The target is deoxyuridine 5'-triphosphate nucleotidohydrolase, with the sequence: MIKVKIVRLKEKASLPAYATAHAAGMDVSACLDAPVTLEPSSSALIPTGLAIELPEGYEAQLRPRSGLALRHLISLPNSPATIDADYRGEVGVILINHGREPFTVNHGDRIAQMVVSKVDRVAFEEVDSLSDTERGEGGFGHTGVASKAE

The starting design is a 72-residue minibinder, with the sequence: MSELDRHIEEYEDKLSKGEIETYEEDLAWFEKWLAIVRRQGPSSEIFAKLVGSDLEEALEEEIAELRRKIAQ

Predicted complex (target, then binder):
């Protein structure tokens, strides 16, 4: 289990928590002095009152909570929102209301999931062509058989 | 409009009017929702813009949460 340093920027902020033993992500809560109402089609940055320090080679991503999306059509317009290992500012959650009704965010509401993952850095090797595969350029599923005759 | 999208719109209308008052009522909506997805697939014009995750999995997760709340 990796360690991620976390600071409460506000005393009332809640630490992220896994909802179940097998959850891939942690619930992240709003830290607000007053409720924020999202009108239909509007967006807002919701503070969490938290800052984190990820170990080198790790990122955090903020993702929609399924309940908010399914019940209220609330999502994150920049999902998955990436937090880099060198970011030290407050973690903020941008929410957008795709629904037809106003949606109010209250202090302590669980507004996003945070997933922490290891990430690799890459170097590209530029080539003129790529090797053949069964999938090829077809995207989903098998597109047929490419023949390589000499 | 697909059956799934009509179900979503009806749910949101009922929810906005406060007509879903218990966890048991909410669960019934979500179970019907999951049944539609399993029968017809997860294709939805409404959700195509909102979620990058598996809709069936999201519905199963919410159903499990509702069942936990009912059991408390």
């Amino acid at each position: 289990m990796i360690k991620v340093k976390i600071v409460r920027l506000k005393e009332k902020a809640s630490l992220p928590a896994y909802a179940t033993a097998h959850a891939a992500g942690m619930d992240v809560s709003a830290c607000l002095d007053a409720p924020v109402t999202l009108e239909p089609s509007s967006s807002a940055l919701i503070p969490t009152g938290l800052a984190i320090e990820l170990p080198e080679g790790y990122e955090a991503q903020l993702r929609p909570r399924s309940g908010l999306a399914l019940r209220h059509l609330i999502s994150l317009p920049n999902s998955p929102a990436t937090i880099d290992a060198d970011y030290r500012g407050e973690v903020g959650v941008i929410l957008i209301n795709h629904g037809r009704e106003p949606f109010t965010v209250n202090h302590g509401d669980r507004i996003a999931q945070m997933v922490v993952s290891k990430v690799d850095r890459v170097a590209f090797e530029e080539v003129d062509s790529l090797s053949d595969t069964e999938r090829g350029e077809g995207g989903f599923g098998h597109t047929g058989v490419a023949s390589k005759a000499e | 409009m697909s059956e799934l999208d009509r179900h979503i719109e009806e749910y949101e209308d009922k929810l906005s009017k406060g007509e879903i008052e218990t966890y048991e009522e909410d669960l019934a909506w979500f179970e019907k929702w999951l049944a539609i997805v399993r029968r017809q697939g997860p294709s939805s014009e409404i959700f195509a813009k909102l979620v990058g995750s598996d809709l069936e999995e999201a519905l199963e997760e919410e159903i499990a949460e509702l069942r936990r709340k009912i059991a408390q």

The site centres on a helical stretch of the target carrying Ser66, Gly67, Leu70 and Arg71, flanked by loops that present Leu73, His98 and Glu101. The binder meets it with three helices and a loop. Its Phe30, Trp33, Phe47 and Leu59 gather around target Leu70, while Ile46, Phe47 and Leu50 cover target Leu73. Binder Asp26 and Glu62 form salt bridges with target Arg71.

All structures here are predicted, and every outcome is computed from their interfaces rather than measured. Each mutant is built on and compared with the baseline, the best design up to that point. Residues belong to the binder unless identified as the target's.

## Mutant 1: position 53

The change p.Ser53Val is predicted to stabilize the complex greatly. Serine at this loop position has no lasting contact with the target, whereas valine rests against target Pro64 and Ala69. Elsewhere, Phe47 reaches target Ala69, and Glu9 gains packing and a backbone hydrogen bond with target Arg100. A small, branched hydrocarbon probably suits the nonpolar proline and alanine better than a hydroxyl that prefers water. Val53 is carried forward in the new baseline.

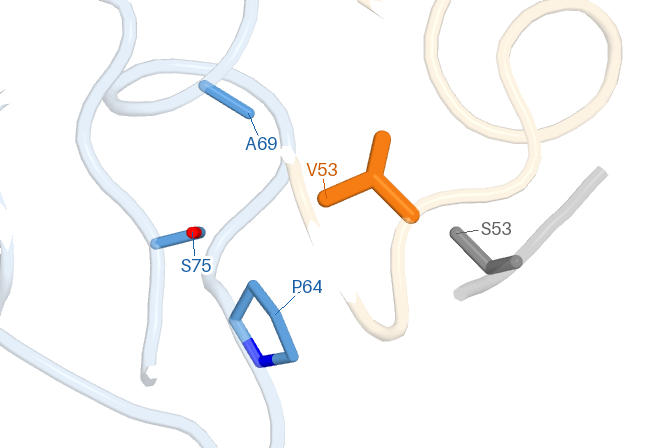
The change p.Ser53Val, with the old binder laid onto the new pose, the old side chain in gray, the new in orange and target Pro64, Ala69 and Ser75 in blue. In every panel, a dashed line is a polar contact in that particular model; some don't hold up in repeat predictions, and the text doesn't count them.

## Mutant 2: position 50

With p.Leu50Tyr, binding is predicted to weaken sharply. In the baseline, this loop leucine lies among target Ala69, Leu73, Ser75 and His98. Tyrosine keeps only target Ala69 and Leu73, and its neighbours suffer too: Lys49 loses its backbone hydrogen bond to target His98, while Phe47 and Val53 leave target Ala69. The long, rigid ring seems to unseat the loop, and a new hydrogen bond from Tyr11 to target Arg71 does not compensate. Leu50 stays.

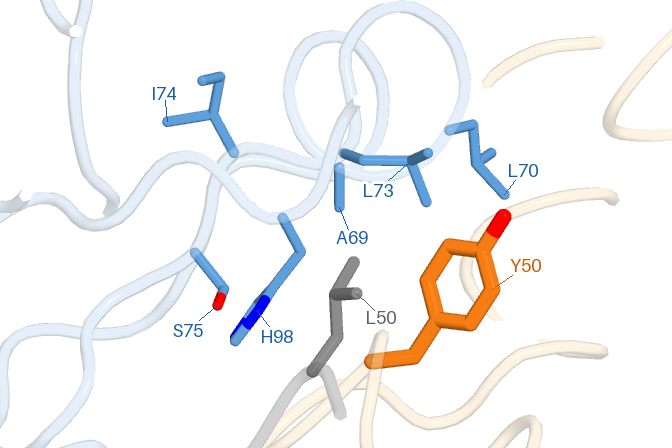
The change p.Leu50Tyr beside target Ala69, Leu73, Ser75 and His98.

## Mutant 3: position 30

Adding a hydroxyl in helix 2 through p.Phe30Tyr is predicted to destabilize the complex severely. Either ring lies against target Leu70 and Arg71, and tyrosine even adds a hydrogen bond to the arginine, although Glu9 loses its hold on target Arg100. The local contacts do not explain so large a penalty. One possibility is that a polar group is costly to accommodate in this largely nonpolar cluster. The baseline keeps Phe30.

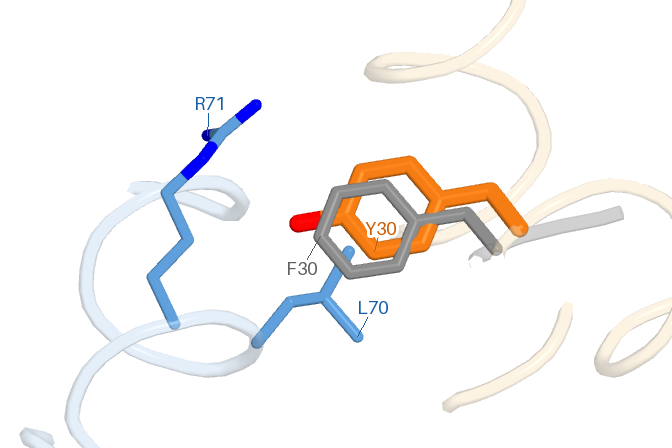
The change p.Phe30Tyr with target Leu70 and Arg71.

## Mutant 4: positions 12 and 47

Together, p.Glu12Ala and p.Phe47Leu are predicted to weaken binding greatly. Glu12, in helix 1, only grazes target Leu73, and alanine gives up even that. Phe47 spans target Ala69, Leu70 and Leu73 from the loop, whereas leucine merely brushes the last of these. Loss of the broad aromatic surface is the likelier cause, though the paired changes cannot be separated. Neither is retained.

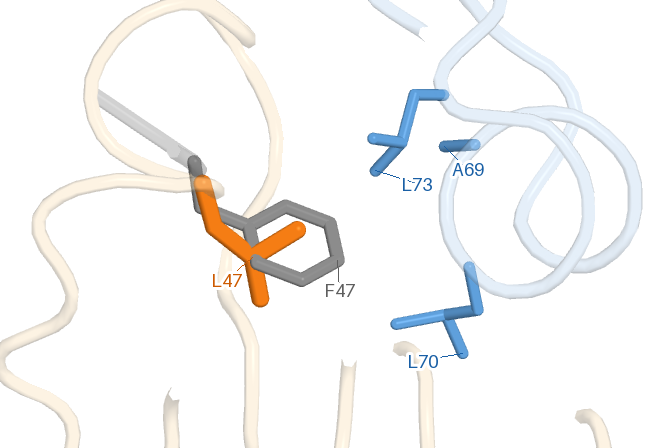
The change p.Phe47Leu near target Ala69, Leu70 and Leu73.

## Mutant 5: positions 30 and 50

Combining p.Phe30Tyr with p.Leu50Tyr is predicted to destabilize the complex strongly. No reliable binding arrangement emerges, so the fate of the contacts made by Phe30 and Leu50 cannot be read. Each tyrosine is unfavourable alone, and nothing suggests that one rescues the other. The baseline stands.

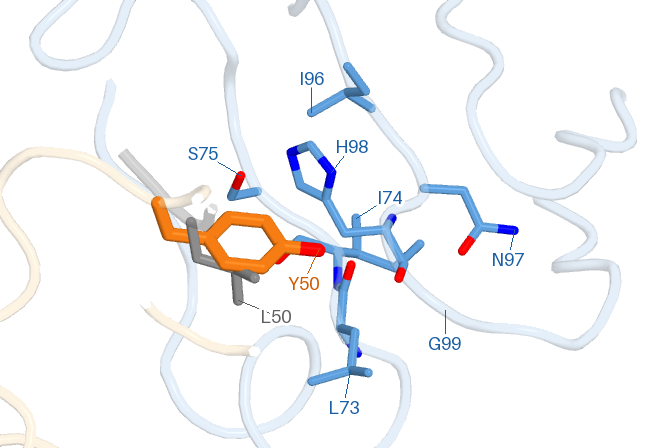
The change p.Leu50Tyr, with the mutant laid onto the earlier design's pose, among target residues including Leu73, Ser75 and His98.

## Mutant 6: positions 11 and 61

The pair p.Tyr11Ala and p.Glu61Gln is predicted to weaken binding substantially. Tyr11 in helix 1 leans on target Arg71, a contact that alanine cannot maintain. In helix 3, Glu61 hydrogen-bonds to target Ser66, while glutamine only skims it. Either loss could matter, and new contacts from Ile8 to target Leu73 and from Glu12 to the backbone of target Glu101 do not offset them. Both changes are dropped.

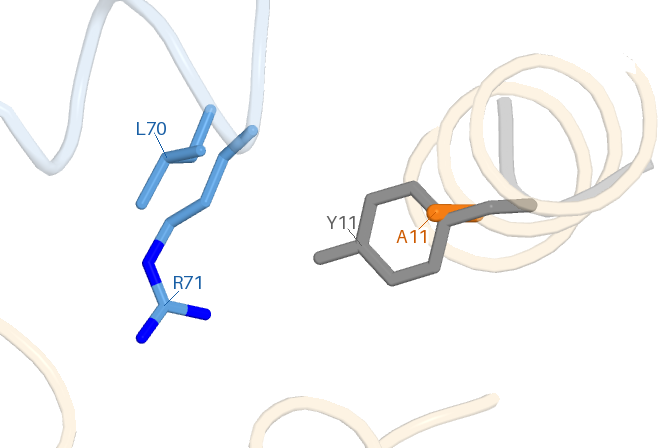
The change p.Tyr11Ala beside target Leu70 and Arg71.

## Mutant 7: position 15

The change p.Leu15Glu is predicted to leave binding essentially unchanged. Leucine in helix 1 contacts target Arg71, whereas glutamate settles against target His72, and Glu12 gains a hydrogen bond to the backbone of target Glu101. The exchange appears to be roughly even. The added acid forms no salt bridge with the arginine, a reminder that nearby opposite charges need not pair. Leu15 remains in the baseline.

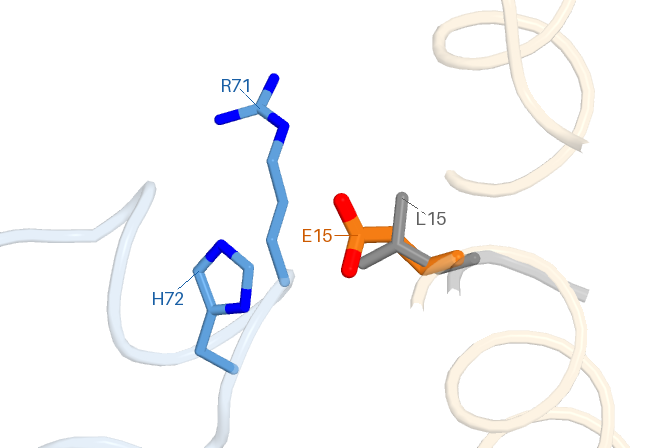
The change p.Leu15Glu with target Arg71 and His72.

## Mutant 8: positions 50 and 62

Introducing p.Leu50His and p.Glu62Trp is predicted to destabilize the complex greatly. In the baseline, Glu62 of helix 3 fits against target Ser66, Gly67 and Leu70, accepts a hydrogen bond from the glycine backbone and pairs with target Arg71. Tryptophan lacks the carboxylate for these polar interactions, and histidine brings polarity to the place where Leu50 packs. The mutant cannot be placed on the target with confidence, so these explanations rest on chemistry alone. It is set aside.

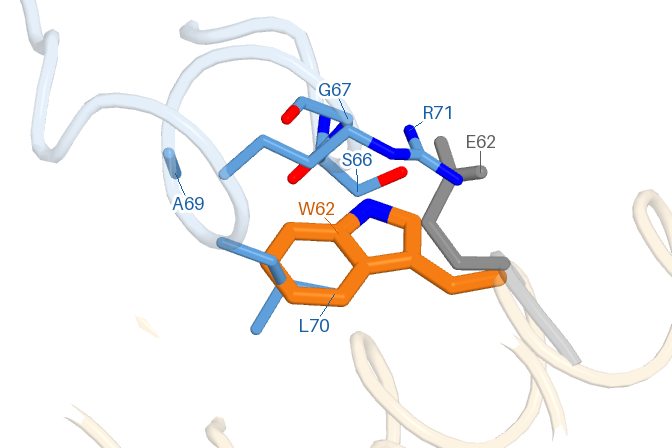
The change p.Glu62Trp, with the mutant laid onto the earlier design's pose, near target Ser66, Gly67, Leu70 and Arg71.

## Mutant 9: positions 46 and 52

Two loop changes, p.Ile46Trp and p.Gly52Trp, are predicted to weaken binding severely. Trp46 preserves the isoleucine's contact with target Leu73 and extends to target Arg100. Gly52 lightly touches target Pro64 and Ser79, while Trp52 lies on target Ala69. Meanwhile, Phe47 loses target Ala69, Leu50 loses target Ser75 and Val53 loses target Pro64. The large rings apparently make their contacts at the expense of well-fitted neighbours, and neither is kept.

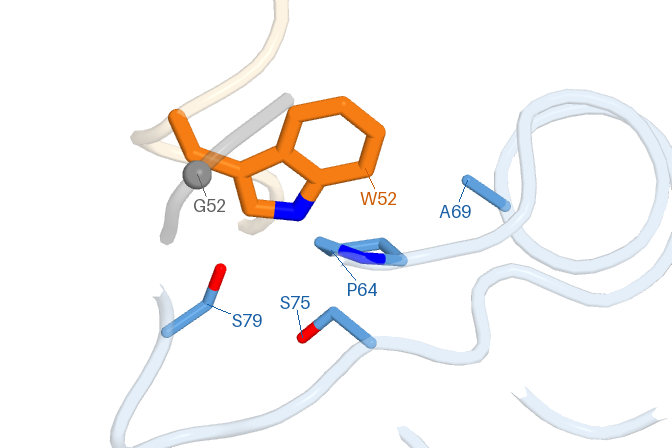
The change p.Gly52Trp among target Pro64, Ala69, Ser75 and Ser79.

## Mutant 10: positions 50 and 53

A mutant bearing p.Leu50Tyr and p.Val53Arg is predicted to form a far less stable complex. Of the leucine's partners, Tyr50 retains only target His98. Arg53 trades the valine's packing against target Pro64 and Ala69 for a hydrogen bond to target Gln113, and the backbone bond from Lys49 to target His98 disappears. Because Tyr50 is already damaging alone, the arginine's share is uncertain. Leu50 and Val53 stay.

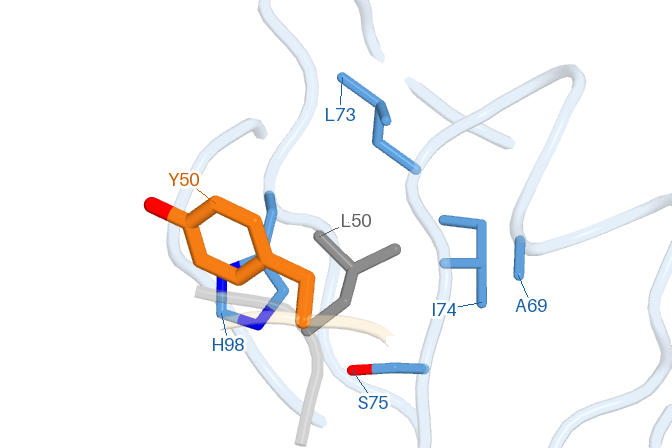
The change p.Leu50Tyr near target Ala69, Leu73, Ser75 and His98.

## Mutant 11: positions 29 and 30

In helix 2, p.Trp29Phe with p.Phe30Tyr is predicted to weaken binding. Neither residue at position 29 engages the target consistently. Tyr30 keeps the phenylalanine's contact with target Leu70 but not with target Arg71, and Glu62 loses its salt bridge to that arginine. Glu9 again parts from target Arg100. The result agrees with a preference for phenylalanine at position 30 but says little about position 29. The baseline is unchanged.

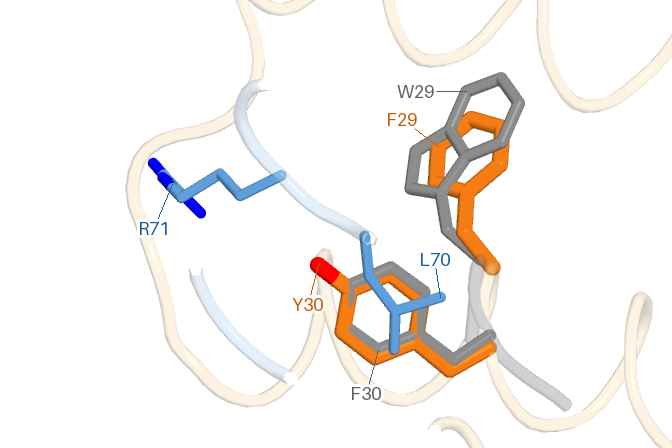
The changes p.Phe30Tyr and p.Trp29Phe with target Leu70 and Arg71.

## Mutant 12: positions 47 and 59

The changes p.Phe47Arg and p.Leu59Val are predicted to destabilize the complex substantially. Val59 in helix 3 still meets target Leu70, as leucine does. Arg47, however, abandons target Ala69, Leu70 and Leu73 and finds no stable partner. Ile46 also leaves target Leu73, and Leu50 leaves target Ser75 and His98. A charged side chain probably suits this nonpolar patch poorly, though the shorter residue at position 59 may contribute. Neither change goes forward.

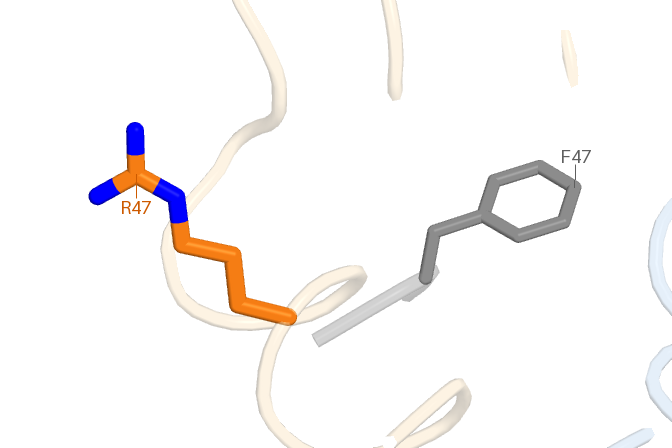
The change p.Phe47Arg, with the old binder laid onto the new pose and no target residue close enough to be drawn.

## Mutant 13: positions 52 and 62

Binding is predicted to weaken greatly with p.Gly52Asp and p.Glu62Pro. The modelled arrangement is too uncertain for new contacts to be assigned. Proline removes the carboxylate that engages target Gly67 and Arg71, and it may distort helix 3 because it lacks a backbone amide hydrogen. Aspartate adds charge and bulk where glycine approaches target Pro64 and Ser79. Either could be responsible, and both are discarded.

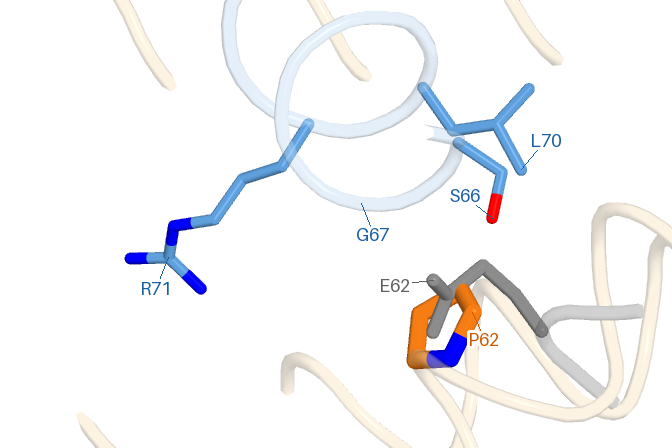
The change p.Glu62Pro beside target Ser66, Gly67, Leu70 and Arg71.

## Mutant 14: positions 12 and 50

Pairing p.Glu12Ala with p.Leu50Thr is predicted to destabilize the complex sharply. Alanine again forfeits a marginal contact with target Leu73. Threonine faces the same target residues as leucine (Ala69, Leu73, Ser75 and His98) but scarcely reaches them, and Ser16 slips off target Glu101. Taken with the tyrosine mutants, this suggests that position 50 needs leucine's size and shape, although the alanine's effect is not isolated. The baseline holds.

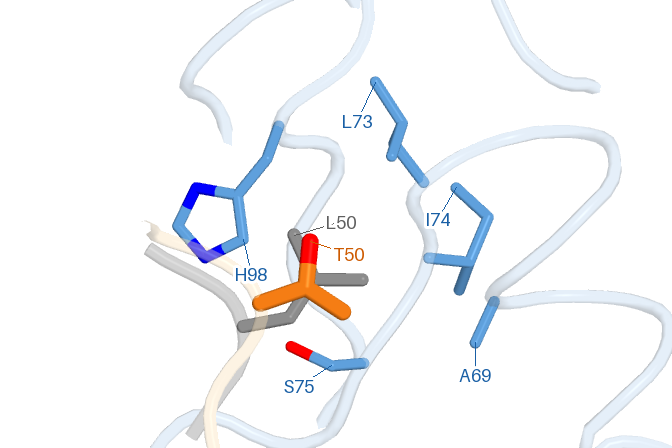
The change p.Leu50Thr among target Ala69, Leu73, Ser75 and His98.

## Mutant 15: positions 58 and 66

In helix 3, p.Ala58Asn and p.Leu66Tyr together are predicted to weaken binding strongly. Asn58 contacts target Ser66 and Leu70, as alanine does, and binder Tyr66 replaces a glancing contact with target Arg71 by a hydrogen bond. Glu61, however, loses its hydrogen bond to target Ser66, and Glu9 its packing against target Arg100. These shifts explain the large penalty only in part; crowding at position 58 is one possibility. Neither change is adopted.

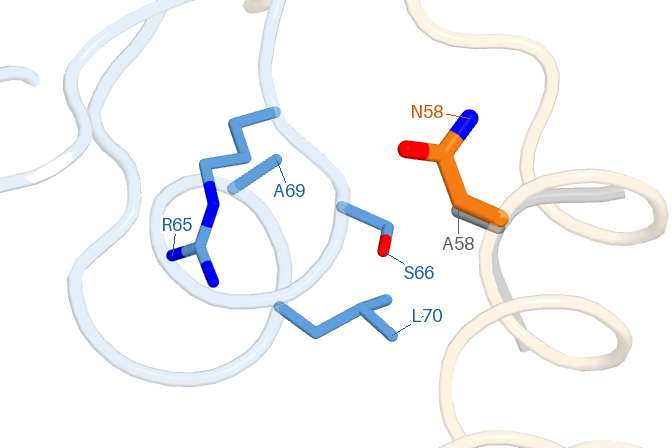
The change p.Ala58Asn near target Arg65, Ser66, Ala69 and Leu70.

## Mutant 16: position 62

On its own, p.Glu62Gly is predicted to destabilize the complex severely. Glycine has no side chain to pair with target Arg71, bond to the backbone of target Gly67 or cover target Leu70, and no dependable binding geometry is found. This single change isolates the importance of Glu62. The penalty probably reflects those lost interactions, perhaps compounded by glycine's poor helix propensity. Glu62 is retained.

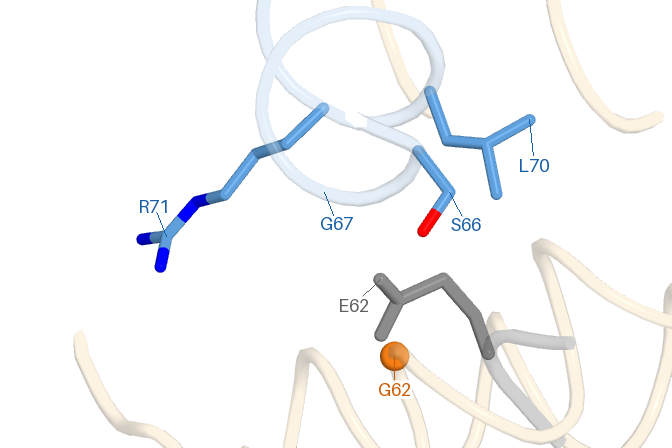
The change p.Glu62Gly with target Ser66, Gly67, Leu70 and Arg71.

## Mutant 17: positions 12 and 49

Together, p.Glu12Leu and p.Lys49Pro are predicted to strengthen binding. Where Glu12 grazes only target Leu73, leucine lightly touches target Leu70 and Arg71 as well. Pro49 preserves the lysine's packing and backbone hydrogen bond with target His98. Glu9 exchanges its earlier contacts with target Arg100 for a salt bridge, and Phe47 loses target Ala69. Leucine may extend the nonpolar surface and proline may stiffen the loop in a suitable shape, but neither can be credited alone. Both enter the baseline.

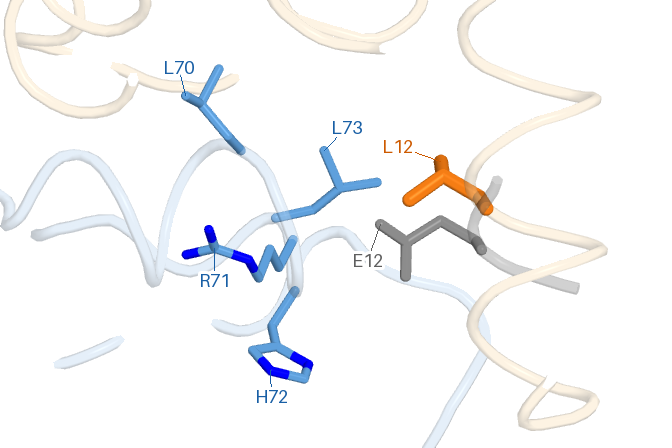
The change p.Glu12Leu beside target Leu70, Arg71, His72 and Leu73.

## Mutant 18: positions 26 and 47

Against the updated baseline, p.Asp26Tyr and p.Phe47Tyr are predicted to destabilize the complex. In helix 2, Tyr26 lies against target Arg71 but cannot reproduce the aspartate's salt bridge. Tyr47 keeps the ring's contacts with target Leu70 and Leu73 and adds a hydrogen bond to the backbone of the former. Yet Leu15, Trp33 and Ile46 lose their respective target partners, Arg71, Leu70 and Leu73. The lost charge pair and looser packing plausibly outweigh the new polar contacts, and neither change is kept.

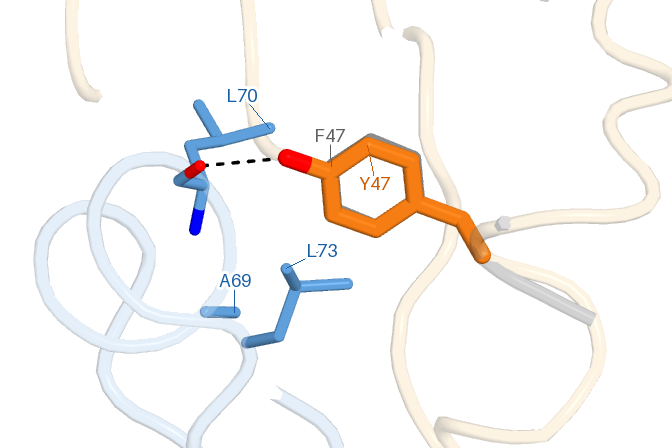
The change p.Phe47Tyr near target Ala69, Leu70 and Leu73.

## The resulting design and the site's preferences

The best design overall carries p.Glu12Leu, p.Lys49Pro and p.Ser53Val. It is predicted to bind far more strongly than the starting design, through an interface modelled with confidence.

Its sequence is: MSELDRHIEEYLDKLSKGEIETYEEDLAWFEKWLAIVRRQGPSSEIFAPLVGVDLEEALEEEIAELRRKIAQ

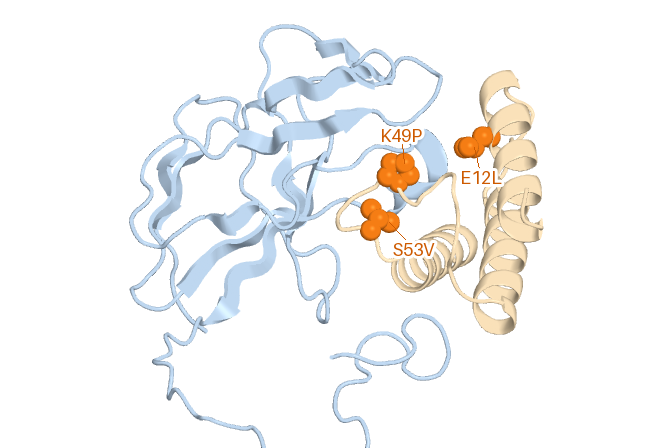
The whole final complex, with the target in pale blue, the binder in pale orange and the side chains that differ from the start as orange spheres.

The predictions favour a binder that combines close nonpolar packing with well-placed acidic groups. Glu62 is the best-supported polar anchor, engaging target Ser66, the backbone of target Gly67 and the charge of target Arg71. Asp26 and Tyr11 also attend that arginine, though their value is inferred from paired changes. Around target Leu70 and Leu73, the preferred surface has phenylalanine at positions 30 and 47, supported by Trp33, Ile46, Ala58 and Leu59.

In the loop, the predictions favour aliphatic side chains of matching size: leucine at position 50, between target Ala69, Leu73, Ser75 and His98, and valine at position 53, against target Pro64 and Ala69. Leu12 and Pro49 are favoured as a pair, and position 15 accepts either leucine or glutamate. The changes to avoid are tyrosine at position 30 or 50 and removal of the Glu62 carboxylate; paired changes also argue against adding bulky rings or charges to the loop's packing positions. At this site, an extra hydrogen bond is not expected to repay the loss of a close fit.